Engineer: The target is a zinc transporter from a Deltaproteobacteria bacterium, possibly one domain of it: MSDNAGGSHRHHHNHHHEHSHSHGEMSVRDKLEKLLDHWQHHNEDHAKSFEDWEKRAREEGLEDVARALAKAAELTREINAELSEALEKIKSK

The starting binder is: SPSWLRTVEEALDRMIRKLRRILAIADAANGDDDDDDDDDAGEIARMIRRFARRMIRELREFLRDLS

Predicted structure:
């Protein structure tokens, strides 16, 4: 009896224009600058946490876990270096 | 689109690729067992995976809004 499982595209023209130009909001550039700064700080916190856990894992002899954490921290800091470069381009005139 | 915007989009794409590498690292650290692991290695793999998945989701949503 399960013959009506499909056909769930009920999108009418009810969706508002997605890019409503509300001038009370920040520009795309301002939003991007704040978001990059937030991600940079967030990622730095995570990289530090990965490094802390790496040290603990090595103290317990968990070499594979420690290596995974060290690599995760390394990649996270590489992401932050790219964020820092992008943020400077947005801030410079 | 402006050149600074394209530069940022490319940087965000590179970040997503690095986050996928972090996911692969988490999978390798946990072995081929998926998630019923209650030792420290499993817990750490879940922590790394949760971080990477959250960042990928946020970056994808932002990239969608840019276009």
């Amino acid at each position: 009896m399960s013959d009506n499982a499909g056909g769930s595209h009920r999108h009418h023209h009810n969706h508002h224009h997605e890019h409503s130009h509300s001038h009370g909001e920040m520009s795309v550039r301002d939003k991007l600058e704040k978001l990059l700064d937030h991600w940079q700080h967030h990622n730095e916190d995570h990289a530090k946490s990965f490094e802390d856990w790496e040290k603990r894992a090595r103290e317990e002899g968990l070499e594979d876990v420690a290596r995974a954490l060290a690599k995760a921290a390394e990649l996270t800091r590489e992401i932050n270096a790219e964020l820092s470069e992008a943020l400077e381009k947005i801030k410079s005139k | 689109s402006p050149s600074w915007l394209r530069t940022v989009e490319e940087a965000l794409d590179r970040m997503i690729r690095k986050l996928r590498r972090i996911l692969a690292i988490a999978d390798a650290a946990n072995g081929d067992d998926d998630d019923d692991d209650d030792d420290d290695a499993g817990e750490i793999a879940r922590m790394i995976r949760r971080f990477a998945r959250r960042m990928i989701r946020e970056l994808r949503e932002f990239l969608r809004d840019l276009s």

Analyst: All structures and binding outcomes here are model predictions, not measurements.

Engineer: What happens if the first step changes the binder's aspartate 40 to lysine?

Analyst: It scores below the start. Asp40, on the binder's second helix, lies near the like-charged target Glu60. Lysine could in principle pair with that glutamate, but the variant has no reliable placement, so the loss is unexplained.

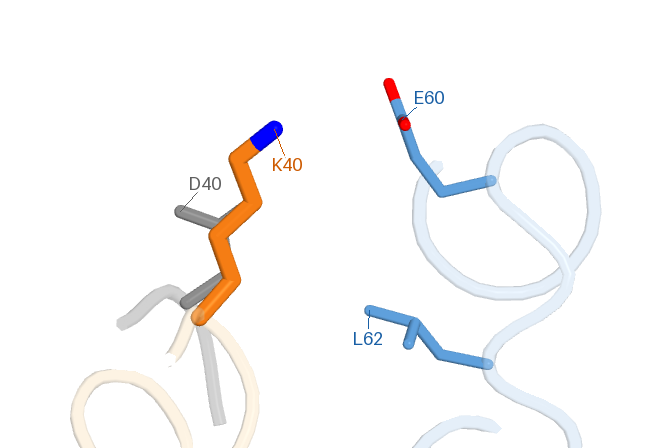
Aspartate 40 to lysine, with the old side chain gray, the new one orange and target Glu60 and Leu62 blue. Dashes in these pictures mark polar contacts in a single prediction; a bond that most other predictions lack is treated as absent in the text.

Engineer: And aspartate 65 to proline?

Analyst: The predicted effect is negative. Asp65 has no lasting target contact, yet the binding mode becomes uncertain. Proline may disturb the end of the second helix.

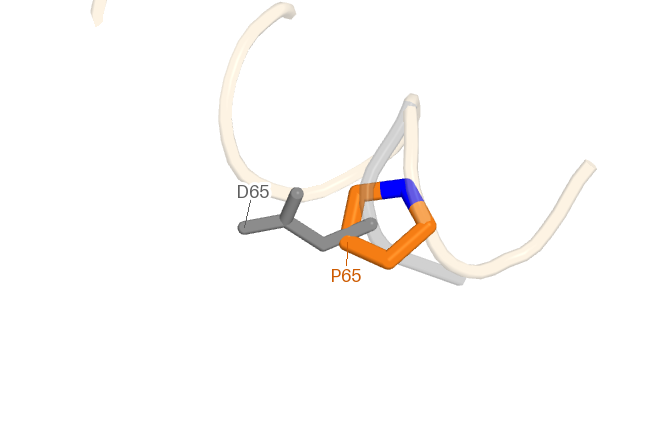
Aspartate 65 to proline, with no target residue near enough to draw.

Engineer: What about lysine 18 to arginine with glutamate 58 to glutamine?

Analyst: The pair underperforms in silico. Lys18, on the first helix, rests against target Glu78 and Ile79 and forms a salt bridge with Glu82. Glu58, on the second, hydrogen-bonds to target Trp39. The new contacts are unresolved, and neither substitution can be blamed alone.

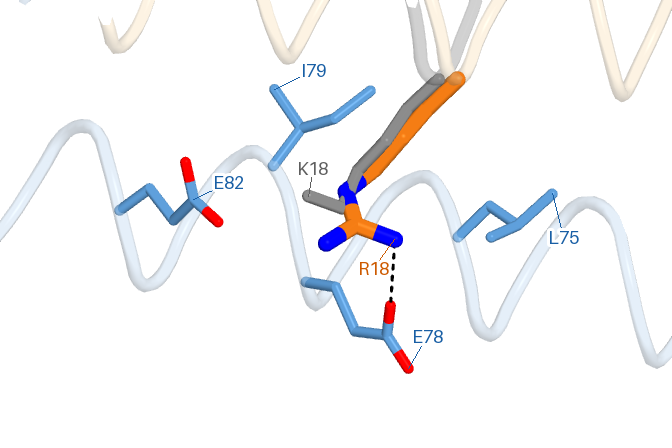
Lysine 18 to arginine, near target Glu78, Ile79 and Glu82.

Engineer: Tryptophan 4 to tyrosine?

Analyst: That scores below the start. Trp4, early in the first helix, lies against target Arg29 and Ile90. A smaller ring might cover them less well in this design, though its position is uncertain.

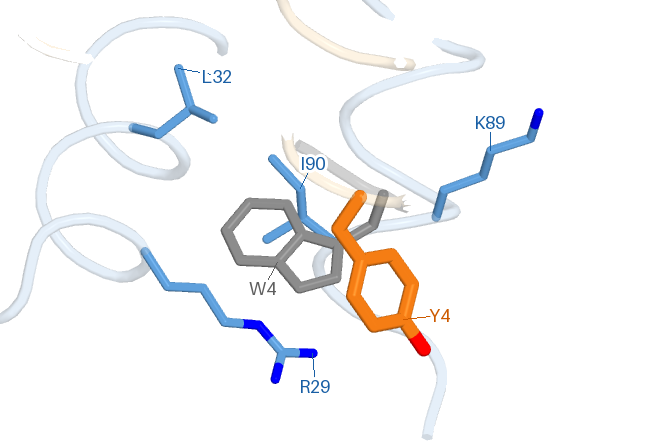
Tryptophan 4 to tyrosine, overlaid on the earlier design's pose, with target Arg29, Leu32, Lys89 and Ile90.

Engineer: Methionine 15 to leucine plus isoleucine 22 to threonine?

Analyst: Their predicted effect is negative. Along the first helix, Met15 meets target Ile79 and Leu83, and Ile22 meets target Ala72 and Leu75. Leucine's shorter reach or threonine's polarity could suit this nonpolar strip poorly, but no dependable structure emerges.

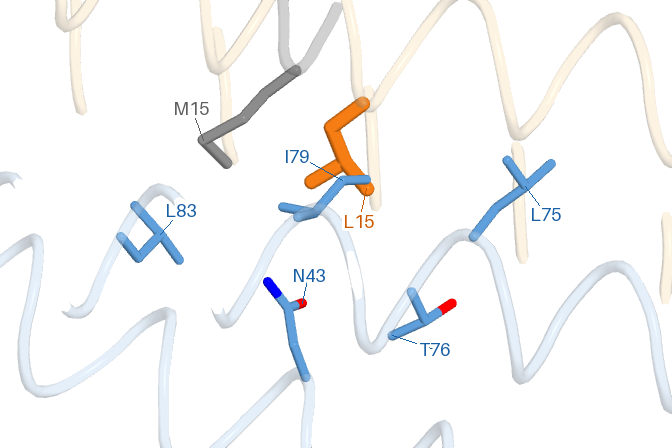
Methionine 15 to leucine, overlaid on the earlier design's pose, with target residues including Ile79 and Leu83.

Engineer: Valine 8 to tryptophan with isoleucine 44 to phenylalanine?

Analyst: This variant underperforms in silico. Binder Val8 sits against target Leu32 and Ile90, and binder Ile44 against target Val65 and Leu69. Either new ring may be too bulky, although the model cannot place them reliably.

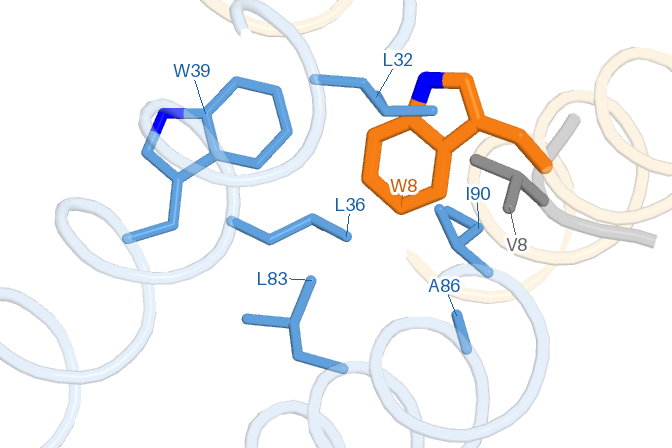
Valine 8 to tryptophan, among target residues including Leu32, Trp39 and Ile90.

Engineer: Phenylalanine 62 to leucine?

Analyst: It scores below the start. Phe62, late in the second helix, touches target Leu32, Leu35 and Trp39. Leucine is also hydrophobic, but here it yields no clear binding mode from which to read a cause.

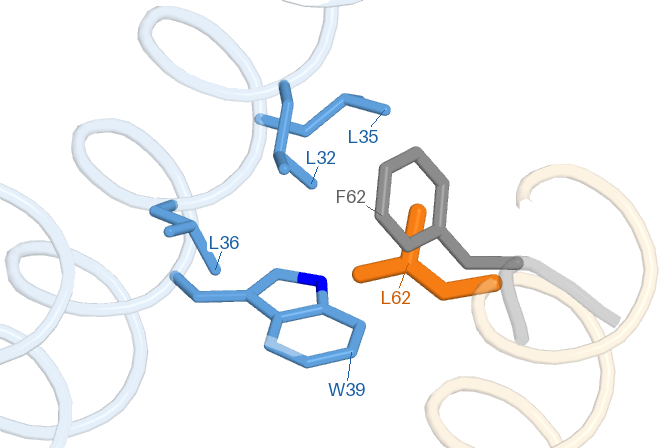
Phenylalanine 62 to leucine, beside target Leu32, Leu35, Leu36 and Trp39.

Engineer: How about phenylalanine 62 to methionine with aspartate 65 to asparagine?

Analyst: The predicted effect is negative. Of the two original residues, only Phe62 steadily touches the target, but the new arrangement is uncertain and the two effects cannot be separated.

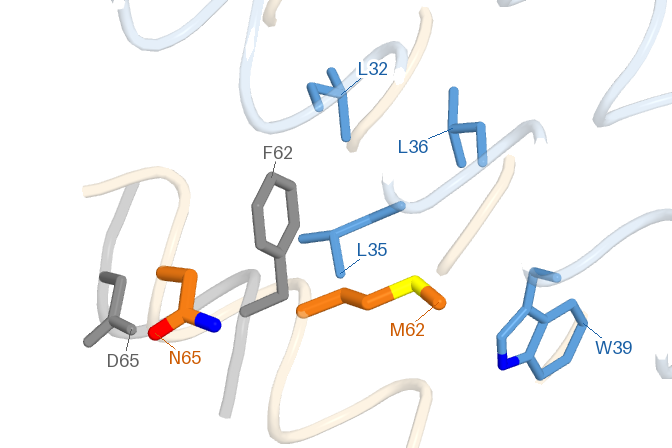
Phenylalanine 62 to methionine and aspartate 65 to asparagine, with target Leu32, Leu35, Leu36 and Trp39.

Engineer: Tryptophan 4 to tyrosine, now with methionine 47 to glutamate?

Analyst: Together they underperform in silico, so the start remains the working design. Met47, on the second helix, lies against target Phe50 and Trp53, where a charge is probably unwelcome. However, the complex is unresolved, and Tyr4 alone also scores below the start.

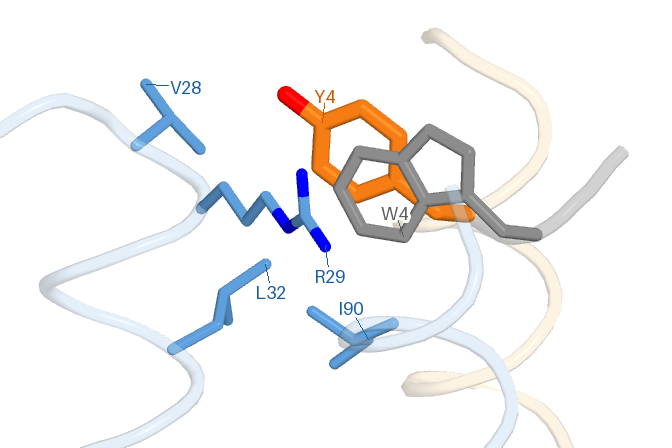
Tryptophan 4 to tyrosine, near target Val28, Arg29, Leu32 and Ile90.

Engineer: Isoleucine 48 to leucine?

Analyst: It scores above the start and becomes the working design. On the second helix, Ile48 touches target Phe50, Leu69 and Ala72, while Leu48 keeps only Phe50 and Ala72. The contacts do not explain the gain; leucine's greater preference for helices may contribute.

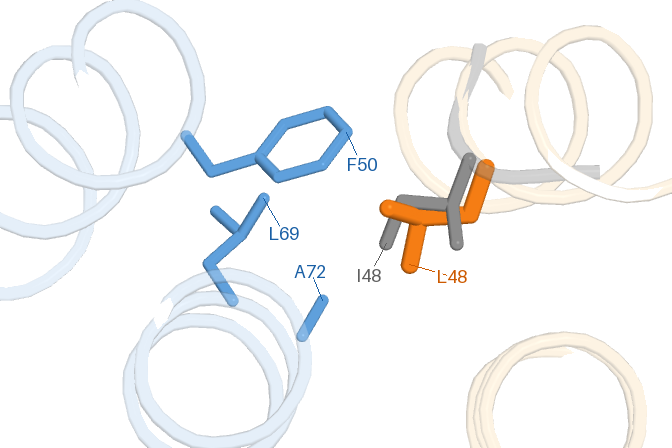
Isoleucine 48 to leucine, with target Phe50, Leu69 and Ala72.

Engineer: From there, methionine 47 to glutamate alone?

Analyst: The predicted effect is strongly negative. Methionine's fit against target Phe50 and Trp53 gives way to an uncertain binding mode. Burying a carboxylate against those rings likely costs too much lost hydration.

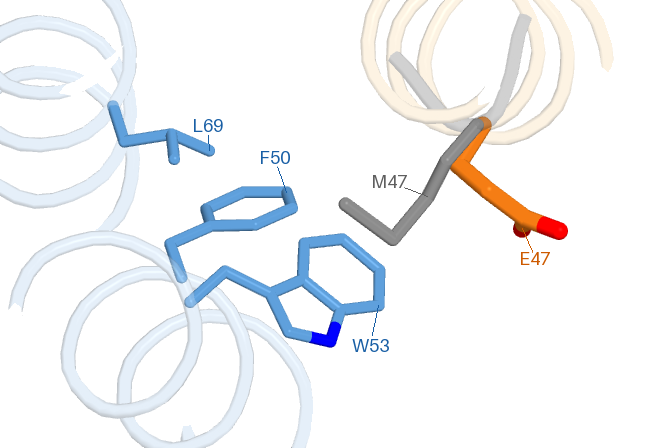
Methionine 47 to glutamate, beside target Phe50, Trp53 and Leu69.

Engineer: What does phenylalanine 62 to leucine do with Leu48 present?

Analyst: It scores far below the working design. The ring against target Leu32, Leu35 and Trp39 is gone, and the model finds no trustworthy placement. This version of the binder seems to depend on that ring.

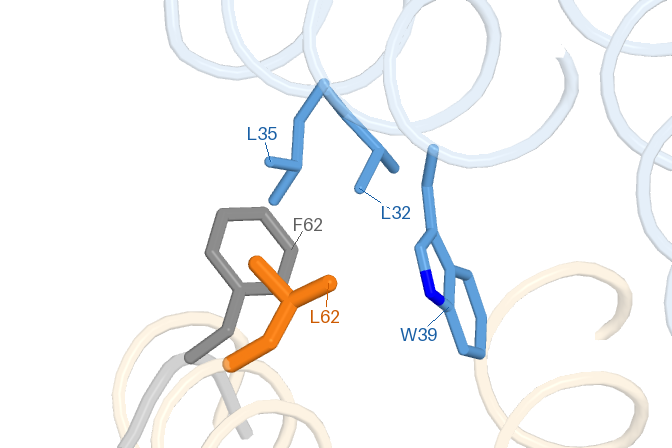
Phenylalanine 62 to leucine, with target Leu32, Leu35 and Trp39.

Engineer: Isoleucine 25 to glutamate?

Analyst: That underperforms badly in silico. Ile25, on the first helix, rests on target Ala68 and Lys71. Glutamate's contacts are undetermined, but losing nonpolar packing plausibly outweighs any attraction to the lysine.

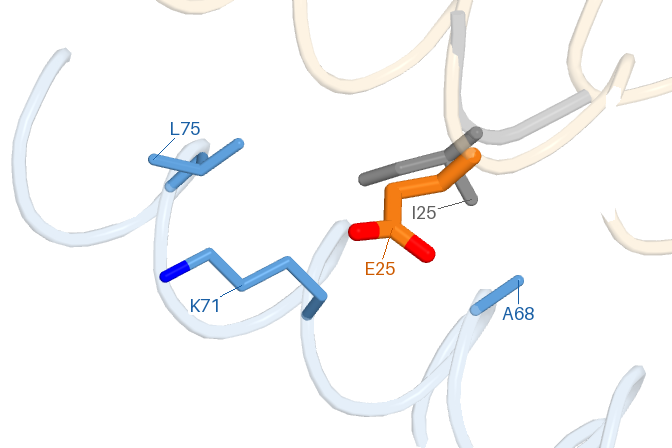
Isoleucine 25 to glutamate, near target Ala68, Lys71 and Leu75.

Engineer: Aspartate 40 to methionine together with glutamate 58 to glutamine?

Analyst: This step scores far above the working design, and both substitutions are kept. Met40 removes the like-charge pairing with target Glu60 and nestles against Arg56, Ala57, Glu60 and the loop residue Leu62 of the target. Gln58 preserves the hydrogen bond to target Trp39, while binder Leu12 loses contact with that ring. The new packing is a plausible cause, since lysine at position 40 also removes the negative charge without helping, but neither substitution is tested alone.

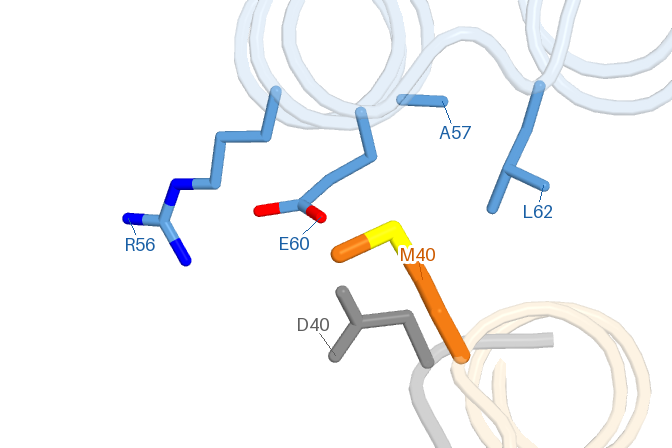
Aspartate 40 to methionine, with target Arg56, Ala57, Glu60 and Leu62.

Engineer: And phenylalanine 62 to leucine on this background?

Analyst: Now the predicted effect is positive, and leucine is carried forward. Binder Leu62 touches target Leu32, Leu35 and Trp39, just as phenylalanine does, and binder Met15 gains contact with target Glu82. Those contacts hardly explain the reversal. Perhaps the substitutions at 40 and 58 steady the complex enough to accommodate a smaller side chain.

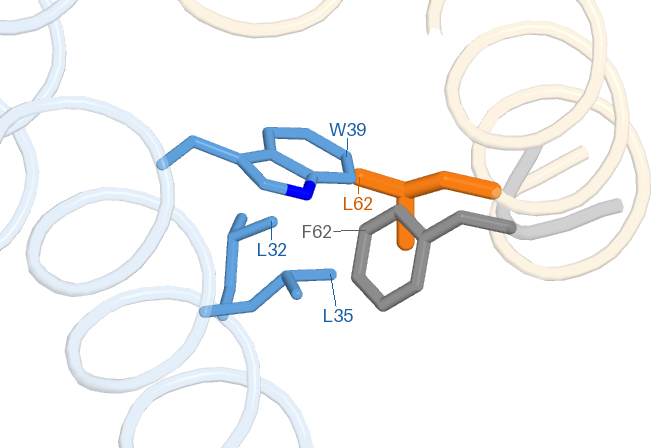
Phenylalanine 62 to leucine, beside target Leu32, Leu35 and Trp39.

Engineer: Leucine 48 to tryptophan?

Analyst: In silico it underperforms by a wide margin. Leu48 fits against target Phe50 and Ala72, whereas the tryptophan variant has no well-defined placement. The indole is probably too large for that space.

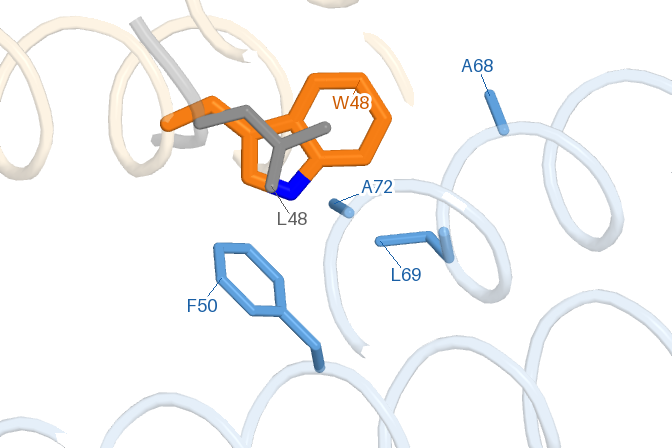
Leucine 48 to tryptophan, among target Phe50, Ala68, Leu69 and Ala72.

Engineer: Lysine 18 to glycine?

Analyst: It scores far below the working design. Lys18 lies along target Leu75, Glu78 and Ile79 and pairs with Glu82; glycine only grazes Leu75 and Ile79. Packing also disappears between binder Met15 and target Glu82, and between binder Gln58 and target Trp39. The missing side chain likely matters, and glycine may loosen the helix too.

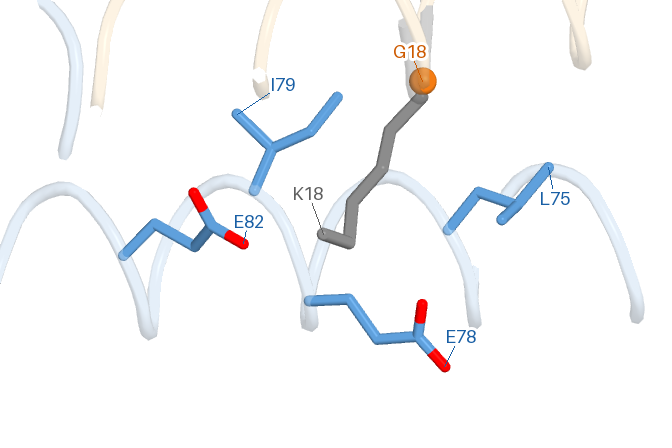
Lysine 18 to glycine, with target Leu75, Glu78, Ile79 and Glu82.

Engineer: What about tryptophan 4 to tyrosine in the current working design?

Analyst: Here it outperforms in silico and is kept. Trp4 touches target Arg29, Leu32, Ile90 and Lys93, and Tyr4 retains only Arg29 and Ile90, so the contacts offer no clear reason. Since the same substitution scores below the start, its value apparently depends on the rest of the binder.

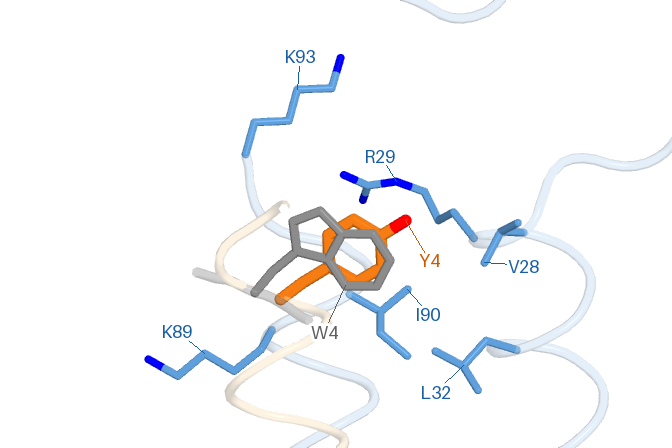
Tryptophan 4 to tyrosine, near target residues including Arg29, Leu32, Ile90 and Lys93.

Engineer: Alanine 29 to leucine with leucine 59 to glycine?

Analyst: The predicted effect is positive, and both stay. On the first helix, Ala29 only brushes target Ala68, whereas Leu29 settles against Val65 and Ala68. On the second, Gly59 gives up most of Leu59's contact with target Trp39, which binder Leu12 and Met15 now reach. Binder Tyr4 also gains target Leu32, while binder Met15 and Met55 lose target Glu82 and Asn43, respectively. The added nonpolar surface, the repacking around Trp39, or both could be responsible.

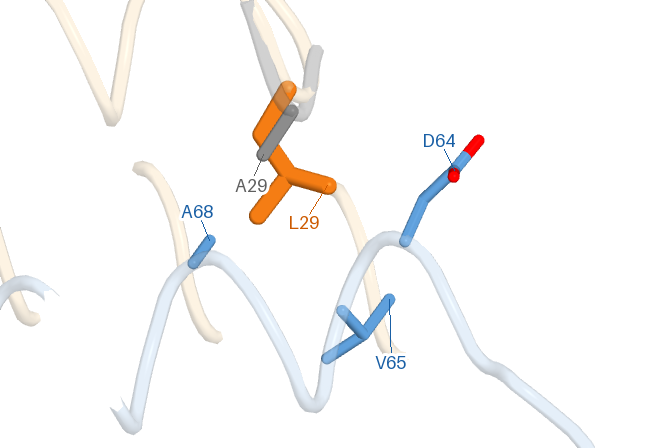
Alanine 29 to leucine, beside target Asp64, Val65 and Ala68.

Engineer: Which design is best overall?

Analyst: This last one, which scores far above the start and has a confidently predicted interface. It carries Tyr4, Leu29, Met40, Leu48, Gln58, Gly59 and Leu62: SPSYLRTVEEALDRMIRKLRRILAIADALNGDDDDDDDDMAGEIARMLRRFARRMIRQGRELLRDLS

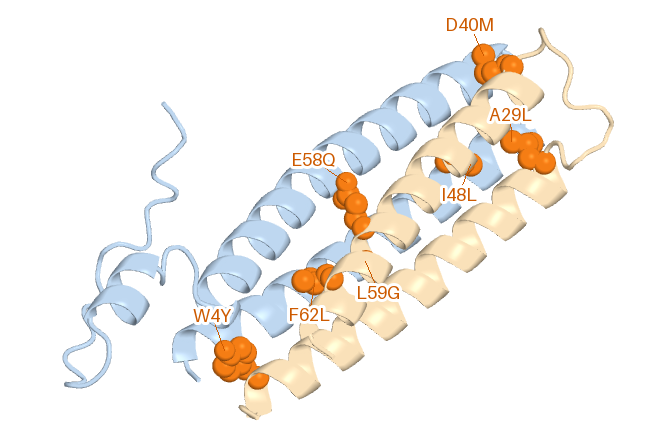
The final complex, with the target pale blue, the binder pale orange and side chains that differ from the start as orange spheres.

Engineer: So what does this target want from a binder?

Analyst: The predictions favor two helices presenting a mostly hydrophobic face. On the first, binder Val8, Met15, Ile22, Ile25 and Leu29 follow the target's surface from Ile90 to Val65, while binder Arg14 and Lys18 supply positive charges for target Glu82.

On the second, they favor methionine at 47 against target Phe50 and Trp53, and a medium-sized leucine at 48. They also favor the combination of a flexible, nonpolar Met40 near target Ala57 and Leu62 with a neutral Gln58 hydrogen-bonding to target Trp39. Binder Leu12, Met15, Met55 and Leu62 surround that same ring.

They disfavor glutamate at hydrophobic positions 25 and 47, a bulky ring at 48, glycine at 18, lysine at 40 and proline at 65. The smaller binder residues Tyr4 and Leu62 are favored only after substitutions elsewhere, so both positions need judging in the context of the whole interface.